The chemical problem at this site is that aromatic side chains sit right beside polar loops and exposed backbone, so a binder has to cover greasy surface while still giving the polar groups hydrogen-bond partners. The target is an antitoxin Xre/MbcA/ParS-like toxin-binding domain-containing protein from Pseudoalteromonas.

Target sequence, possibly a single domain: MNVLQRAENRFDFLSIVSEEKVTKSSDPLSEIDFIHNGVTKAGVLALAETLHWDKKLIAENLDITVHFLMRNKSKRLNKHLSENVLDIARLAQFGVEYFDNIDSFNYWLDNPSIELNGDSPRNYMNSILGRLLIKQTVNKLRYGYTV

Starting 94-residue minibinder: MSRAEILKFARAINNIFHLMYLVRQLIEKNAGDPEAVKKMEKVVDLLSQAKKSKSPKLDEEVVKEAIKEVKEALKKYPDEEIKKYLKLFEESTQ

Backbone model:
């Protein structure tokens, strides 16, 4: 392993999912304008590929079907679904930063969490409150409260 | 798996990630010392390898080796938070 693997902060999941229209450093007005324009299905698929999430997994995390996602890839999602996609991208930005790499973030998402009473954090990805709970759970890891 | 076994595994996962986080903070504190960085990155690699077990539990042999390497690193690069946490971590894995 080398120092380059420890620089996982080089990912900008907001830029990837938005096809470079917004970034992790974009101001809120730019993000709001982008949300009103809509995330493309191609942008969602690029995010999933970067995170090593297959089409079924990203569709489940968004509470949509794979069929819907794969049809007309240049088509833009509605405002509500676009907000959820950006929220997932922000959560991934936060999580990969803490876990140092994508594979560690996925490992944590897909295994039991003590803070969630043995549930996998991934099970909570498909709702706004669930994603807040995931973020809170990651923050608790920083303090070691579960020893 | 029983509920108790699931929660034991969940605690072990949390402990591994917290120890990795603490060791990475120690790496940053000693970033100007390449020998310190190399030694502590070996620790992070071992801890990361512990999660590659196929069963729903950590690779216990790799965990023991990682604990040994953390203890050796602490002799040269002491850190009180890691010392306290390592003691709690060992108790949780035995």
């Amino acid at each position: 392993m080398n120092v380059l693997q420890r620089a996982e902060n080089r990912f900008d999941f907001l830029s990837i999912v938005s096809e470079e229209k917004v970034t992790k450093s974009s101001d809120p007005l730019s993000e709001i304008d982008f949300i009103h324009n809509g995330v493309t299905k191609a942008g969602v698929l690029a995010l999933a590929e970067t995170l090593h999430w297959d089409k079924k997994l990203i569709a489940e995390n968004l509470d949509i079907t794979v069929h819907f996602l794969m049809r007309n890839k240049s088509k833009r999602l509605n405002k509500h679904l676009s907000e959820n996609v950006l929220d997932i991208a922000r959560l991934a930005q936060f999580g990969v930063e803490y876990f140092d790499n994508i594979d560690s973030f996925n490992y944590w998402l897909d295994n039991p969490s003590i803070e969630l009473n043995g549930d996998s954090p991934r099970n909570y990805m498909n709702s706004i409150l669930g994603r807040l709970l995931i973020k809170q759970t990651v923050n608790k890891l920083r303090y070691g409260y579960t020893v | 798996m029983s509920r108790a076994e699931i929660l034991k595994f969940a605690r072990a996962i949390n402990n591994i990630f917290h120890l990795m986080y603490l060791v990475r903070q120690l790496i940053e504190k000693n970033a100007g010392d390449p020998e310190a960085v190399k030694k502590m990155e070996k620790v992070v690699d071992l801890l990361s390898q512990a999660k590659k077990s196929k069963s729903p539990k950590l690779d216990e042999e790799v965990v023991k080796e990682a604990i040994k390497e953390v203890k050796e690193a602490l002799k040269k690069y002491p850190d009180e938070e890691i010392k306290k946490y390592l003691k709690l971590f060992e108790e949780s894995t035995q």

However plausible they look, all structures and binding effects here are computed predictions, not measurements. The binder docks mainly through helix 1. Each mutant is built on and compared with the reference, meaning the best design so far.

Together, p.Ala10Gly and p.Glu41Arg seem to help predicted binding, and both enter the reference. In helix 1, Ala10 rests on target Pro112, Ser113 and Ile114, whereas glycine only grazes Pro112. In helix 2, Arg41 gives up a faint contact with target Val3. Binder Asn14 and Arg24 gain hydrogen bonds to target Glu115 and the Tyr98 backbone, respectively. Perhaps the helix settles differently, but neither mutation can be credited alone.

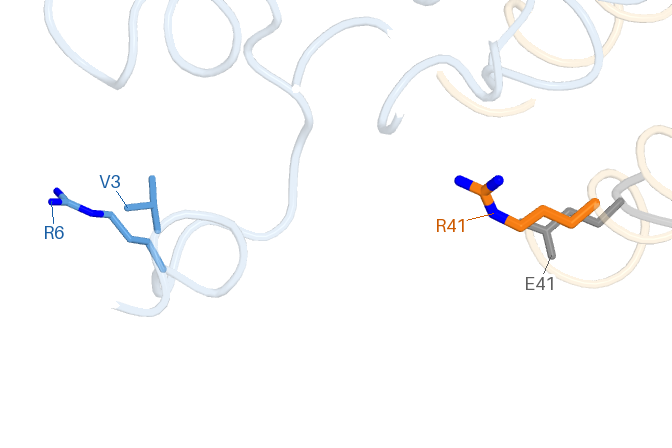
Binder p.Glu41Arg, with the old side chain gray, the new one orange, and target Val3 and Arg6 blue. Dashes in these pictures mark polar contacts in a single prediction; the discussion ignores those that don't recur across predictions.

The modelled complex bearing p.Phe17Ile is likely far looser than with the reference. Phe17, on helix 1, nestles among target Phe99, Ser104, Tyr107 and Trp108, and the mutant cannot be placed reliably. A shorter, branched side chain presumably cannot replace a flat ring in this aromatic pocket.

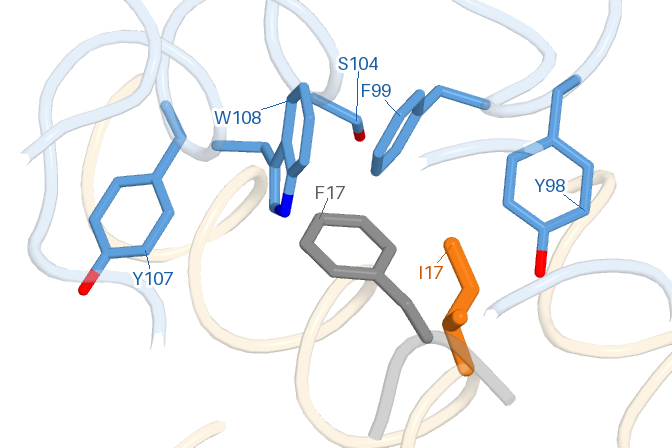
Binder p.Phe17Ile with target Phe99, Ser104, Tyr107 and Trp108.

Combining p.Ile13Lys and p.Leu58Gln is expected to weaken binding greatly. In the reference, Ile13 lies against target Tyr107 and Asn111, and binder loop residue Leu58 brushes that same tyrosine. No trustworthy docking emerges for the mutant. Both mutations make a hydrophobic side chain polar, a plausible cost that cannot be divided between them.

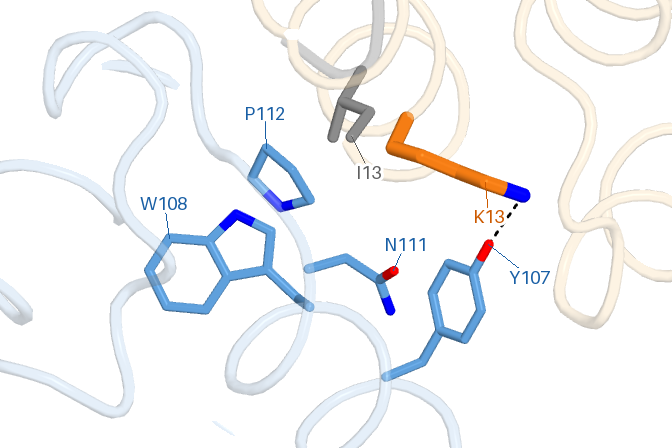
Binder p.Ile13Lys with target Tyr107, Trp108, Asn111 and Pro112.

The p.Asn14Glu change seems to help in the model and is carried forward. Asn14 hydrogen-bonds to target Glu115 and touches Leu141. Glutamate keeps the Leu141 contact and bonds to target Trp108, Ser113 and the backbone of Ile114 and Glu115. Its longer reach probably sets a carboxylate among these donors, outweighing repulsion from the nearby Glu115 side chain.

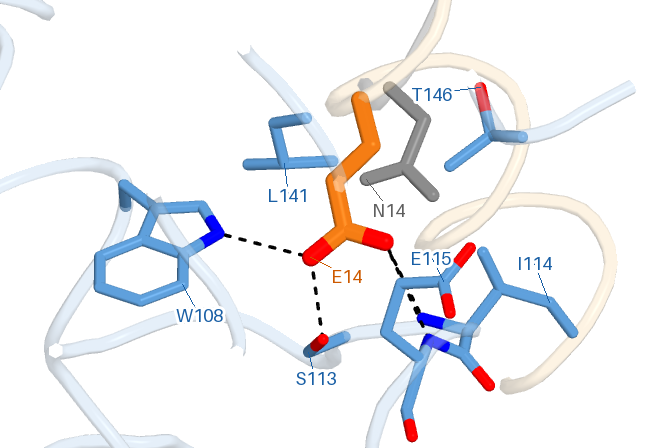
Binder p.Asn14Glu with target Trp108, Ser113, Ile114, Glu115 and Leu141.

With p.Arg24Lys, the predicted complex is likely looser than the reference. Arg24, on helix 1, forms a salt bridge with target Asp100 and bonds to the Tyr98 backbone. Lysine instead finds the backbone of target Glu97. Positive charge alone is apparently insufficient, and arginine's reach and broad hydrogen-bonding head may matter.

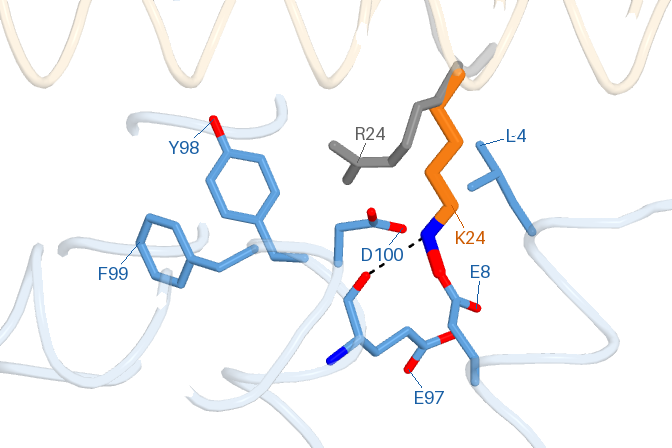
Binder p.Arg24Lys with target Glu97, Tyr98 and Asp100.

The pair p.Glu14Tyr and p.His18Tyr is expected to weaken binding severely. It replaces both the Glu14 carboxylate and the histidine that bonds to the backbone of target Leu141 and leans on Gly144. Two bulky rings may fit poorly here, but the mutant's position is too uncertain to read contacts or blame either one.

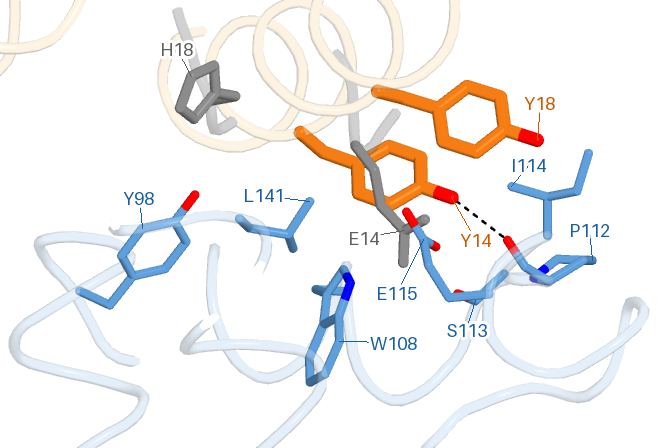
Binder p.Glu14Tyr and p.His18Tyr with target Tyr98, Trp108, Glu115 and Leu141.

The p.Ile6His change seems to hurt predicted binding. Early in helix 1, Ile6 covers target Pro112 and Gly118, while histidine meets only Pro112. The imidazole may suit this loop less well than a compact, branched side chain, though the small contact change explains little.

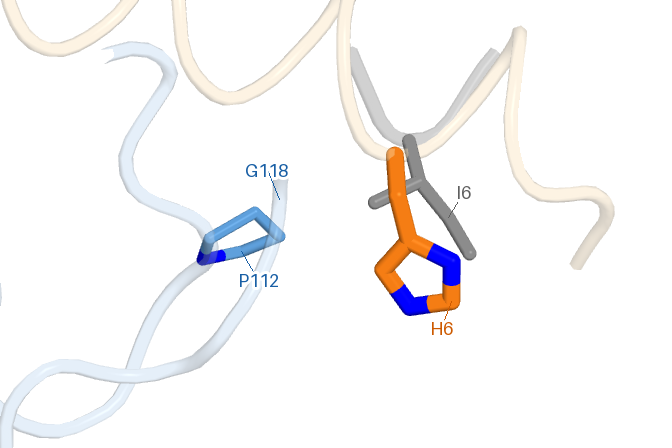
Binder p.Ile6His with target Pro112 and Gly118.

The computed complex bearing p.Glu14Trp and p.Asp45Tyr is likely much looser. Trp14 lies against target Ile114, Leu141 and Gly144 through Thr146, with none of glutamate's hydrogen bonds, and binder Arg24 loses its salt bridge. Position 45, on helix 2, has no lasting target contact either way. Losing the carboxylate is the likelier cause, although it is not isolated.

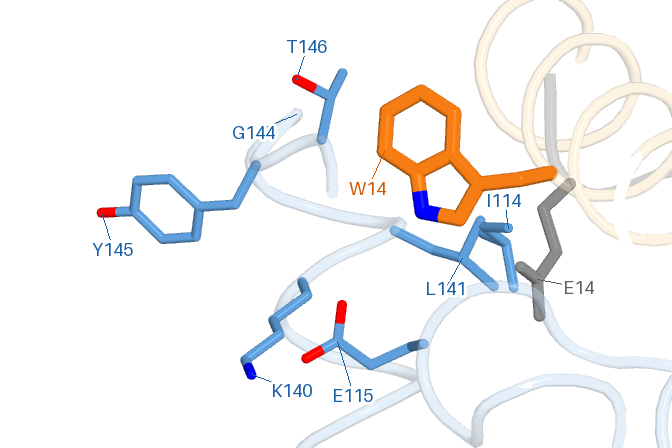
Binder p.Glu14Trp with target Ile114, Leu141, Gly144, Tyr145 and Thr146.

The mutation p.Val44Leu is expected to leave binding about as is, so the reference stands. Val44, on helix 2, only skims target Asp100, and leucine makes no consistent contact. The salt bridge from binder Arg24 also disappears, which cautions against treating that bridge as the whole of arginine's value.

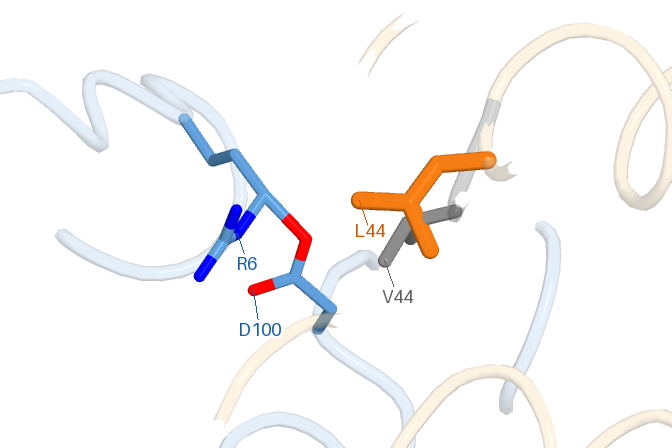
Binder p.Val44Leu with target Arg6 and Asp100.

Making p.His18Lys and p.Lys52Thr together seems to help predicted binding, and this mutant becomes the reference. Lys18 keeps histidine's bond to the target Leu141 backbone, adds one to the Arg142 backbone, and bonds through its own backbone to target Tyr98. A flexible amine is a natural partner for exposed carbonyls. Loop position 52 goes from no regular contact to grazing target Tyr107, so Lys18 looks more important, but the gain belongs to the pair.

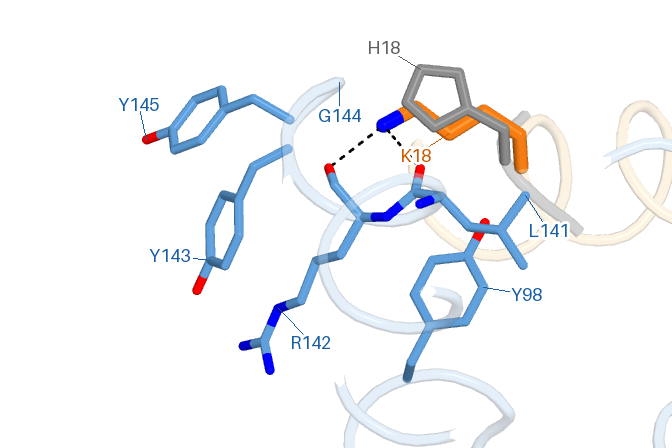
Binder p.His18Lys with target Tyr98, Leu141 and Arg142.

With p.Glu14Tyr and p.Lys51Val, the modelled complex is likely looser. Tyr14 touches target Ile114, Glu115, Leu141 and Tyr145 but forfeits glutamate's hydrogen bonds. Binder loop residue 51 rests on target Tyr107 as either lysine or valine. A ring again looks like a poor trade for the carboxylate, though valine may share the blame.

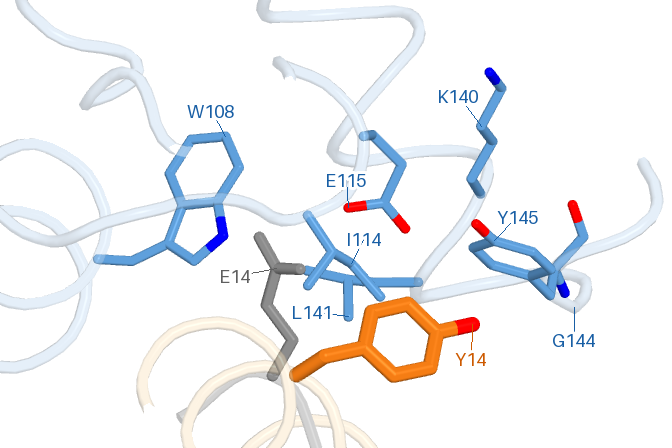
Binder p.Glu14Tyr with target Ile114, Glu115, Leu141 and Tyr145.

On its own, p.Lys51Gln is expected to weaken binding. Both side chains lie against target Tyr107, so the contacts do not explain the drop. Lysine's charge or longer hydrocarbon stem might be better suited to the aromatic ring.

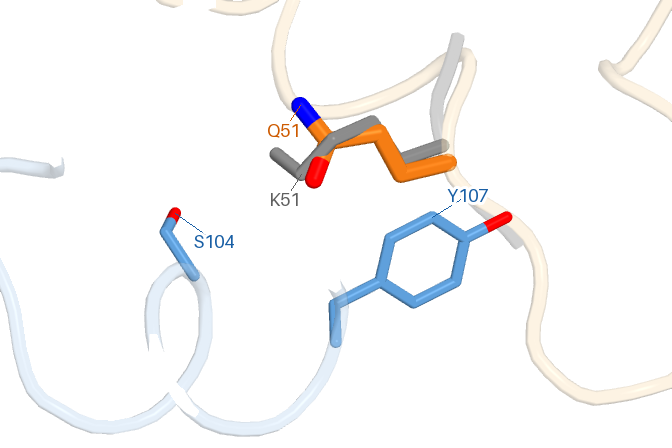
Binder p.Lys51Gln with target Ser104 and Tyr107.

The p.Phe17Tyr change seems to hurt badly in the prediction. Tyrosine still meets target Phe99, Ser104 and Trp108 and even bonds to the Ser104 backbone, but loses Tyr107. Binder Glu14 also loses its packing against target Trp108 and its bond to the Glu115 backbone. Accommodating the hydroxyl probably shifts the ring and its neighbours, costing more than the new bond returns.

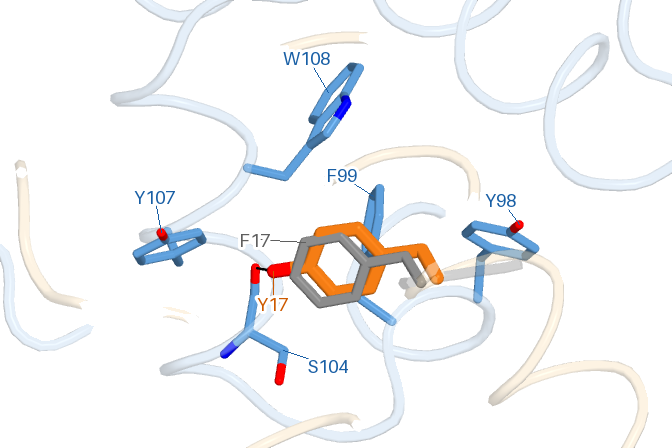
Binder p.Phe17Tyr with target Phe99, Ser104, Tyr107 and Trp108.

The predicted complex bearing p.Ile6Thr and p.Val23Ile is likely about as tight as the reference, and neither mutation is kept. Thr6 holds on to target Pro112 but not Gly118, while helix 1 position 23 has no stable target contact before or after. The Gly118 contact thus looks dispensable.

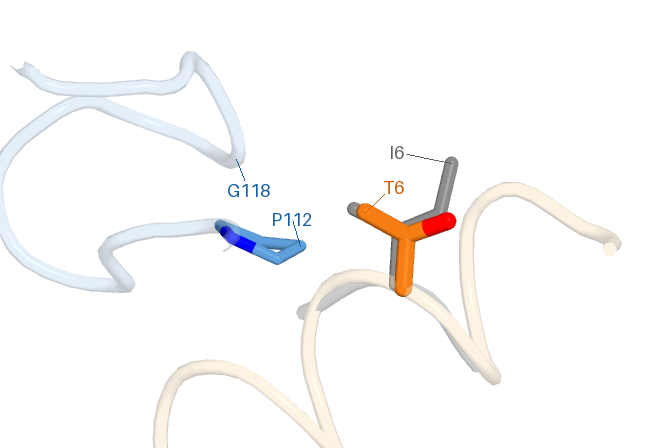
Binder p.Ile6Thr with target Pro112 and Gly118.

Pairing p.Arg41Glu with p.Ser48Ile is expected to weaken binding sharply. Neither helix 2 position engages the target consistently, before or after, yet binder Glu14 loses its hold on target Trp108 and its packing against Ser113. This suggests an indirect effect on how the binder sits, whose origin the contacts leave open.

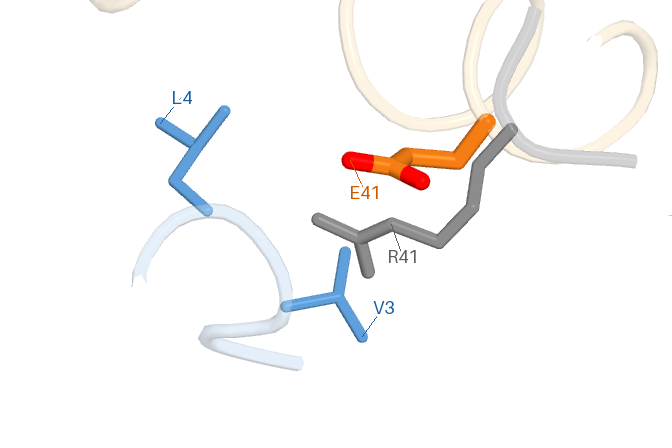
Binder p.Arg41Glu with target Val3 and Leu4.

The combination of p.Arg41Glu and p.Pro56Leu seems to do essentially nothing to predicted binding and is not kept. Glu41 brushes target Val3, and binder loop residue Leu56 newly reaches target Pro112, while some helix 1 contacts slip. This points suspicion at Ile48 in the previous mutant, unless Leu56 is masking a cost of Glu41.

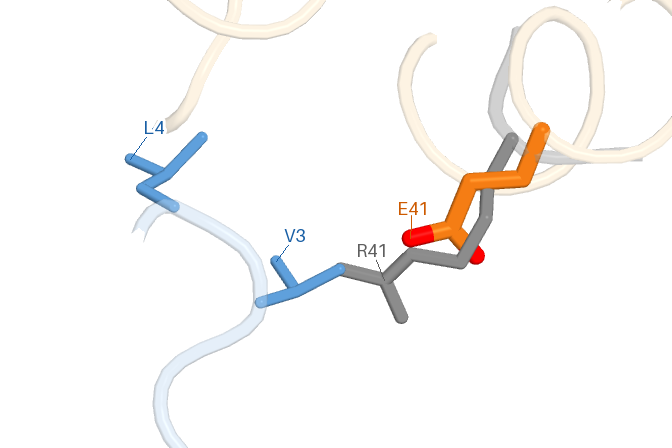
Binder p.Arg41Glu alongside target Val3 and Leu4.

With p.Ile6Thr alone, the modelled complex is likely no different, and Ile6 stays. Here threonine touches both target Pro112 and Gly118, as isoleucine does. Their shared beta-branched shape may explain why threonine is tolerated better than histidine.

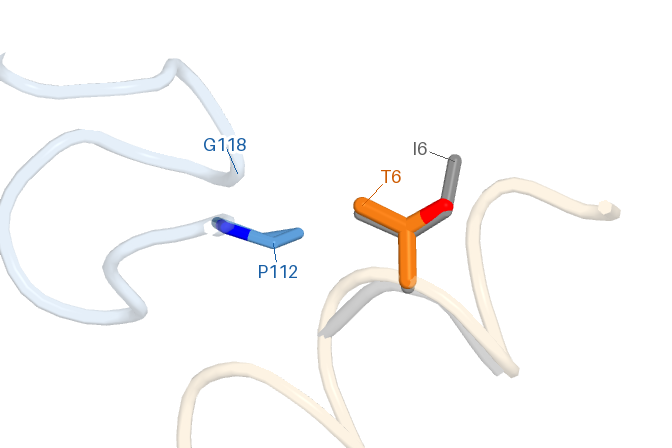
Binder p.Ile6Thr alongside target Pro112 and Gly118.

Together, p.Arg41Glu and p.Lys51Gln are expected to weaken binding. Glu41 picks up a glancing contact with target Val3, Gln51 stays on target Tyr107, and binder Ile6 leaves target Gly118. The result matches p.Lys51Gln alone, so the charge reversal need not be responsible.

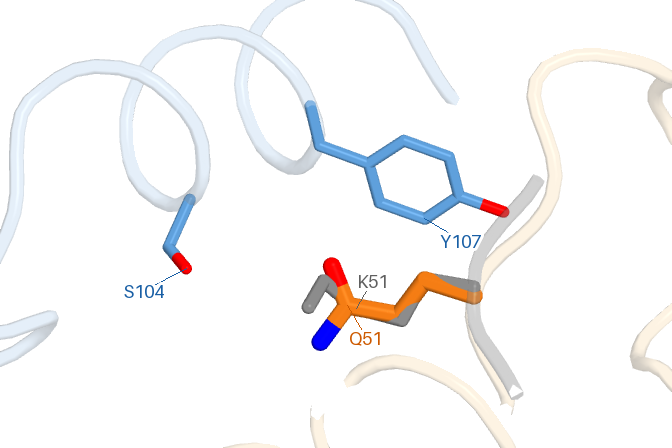
Binder p.Lys51Gln alongside target Ser104 and Tyr107.

The best design overall carries p.Ala10Gly, p.Asn14Glu, p.His18Lys, p.Glu41Arg and p.Lys52Thr. It is predicted to bind far better than the starting design, with a confidently modelled interface.

Its sequence: MSRAEILKFGRAIENIFKLMYLVRQLIEKNAGDPEAVKKMRKVVDLLSQAKTSKSPKLDEEVVKEAIKEVKEALKKYPDEEIKKYLKLFEESTQ

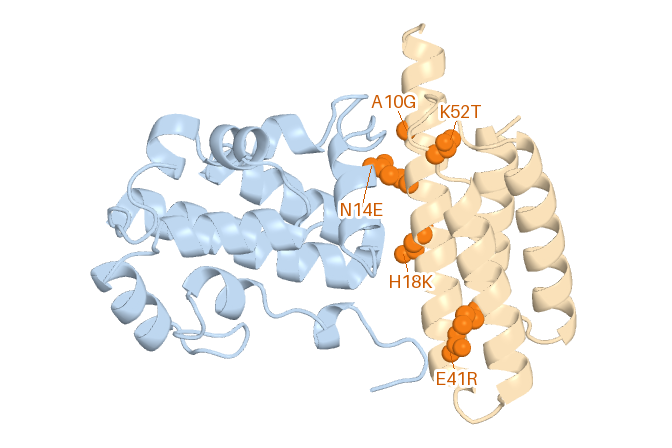
The whole final complex, with the target pale blue, the binder pale orange and side chains that differ from the start as orange spheres.

For this target, the predictions favor a helix that combines an aromatic anchor with polar side chains reaching the target's backbone. Binder position 17 wants phenylalanine in the pocket formed by target Phe99, Ser104, Tyr107 and Trp108. Position 14 wants glutamate facing target Trp108 and the Ser113 to Glu115 loop. Arginine is preferred at 24, by target Tyr98 and Asp100, and lysine at 51, against target Tyr107. Position 6 accepts isoleucine or threonine. Support for binder Gly10, Ile13 and Lys18 comes only from paired mutations.

The predictions argue against isoleucine or tyrosine at 17, histidine at 6, lysine at 24, glutamine at 51 and, less cleanly, large rings at 14 and isoleucine at 48. Even conservative swaps at the anchoring positions can carry a predicted cost.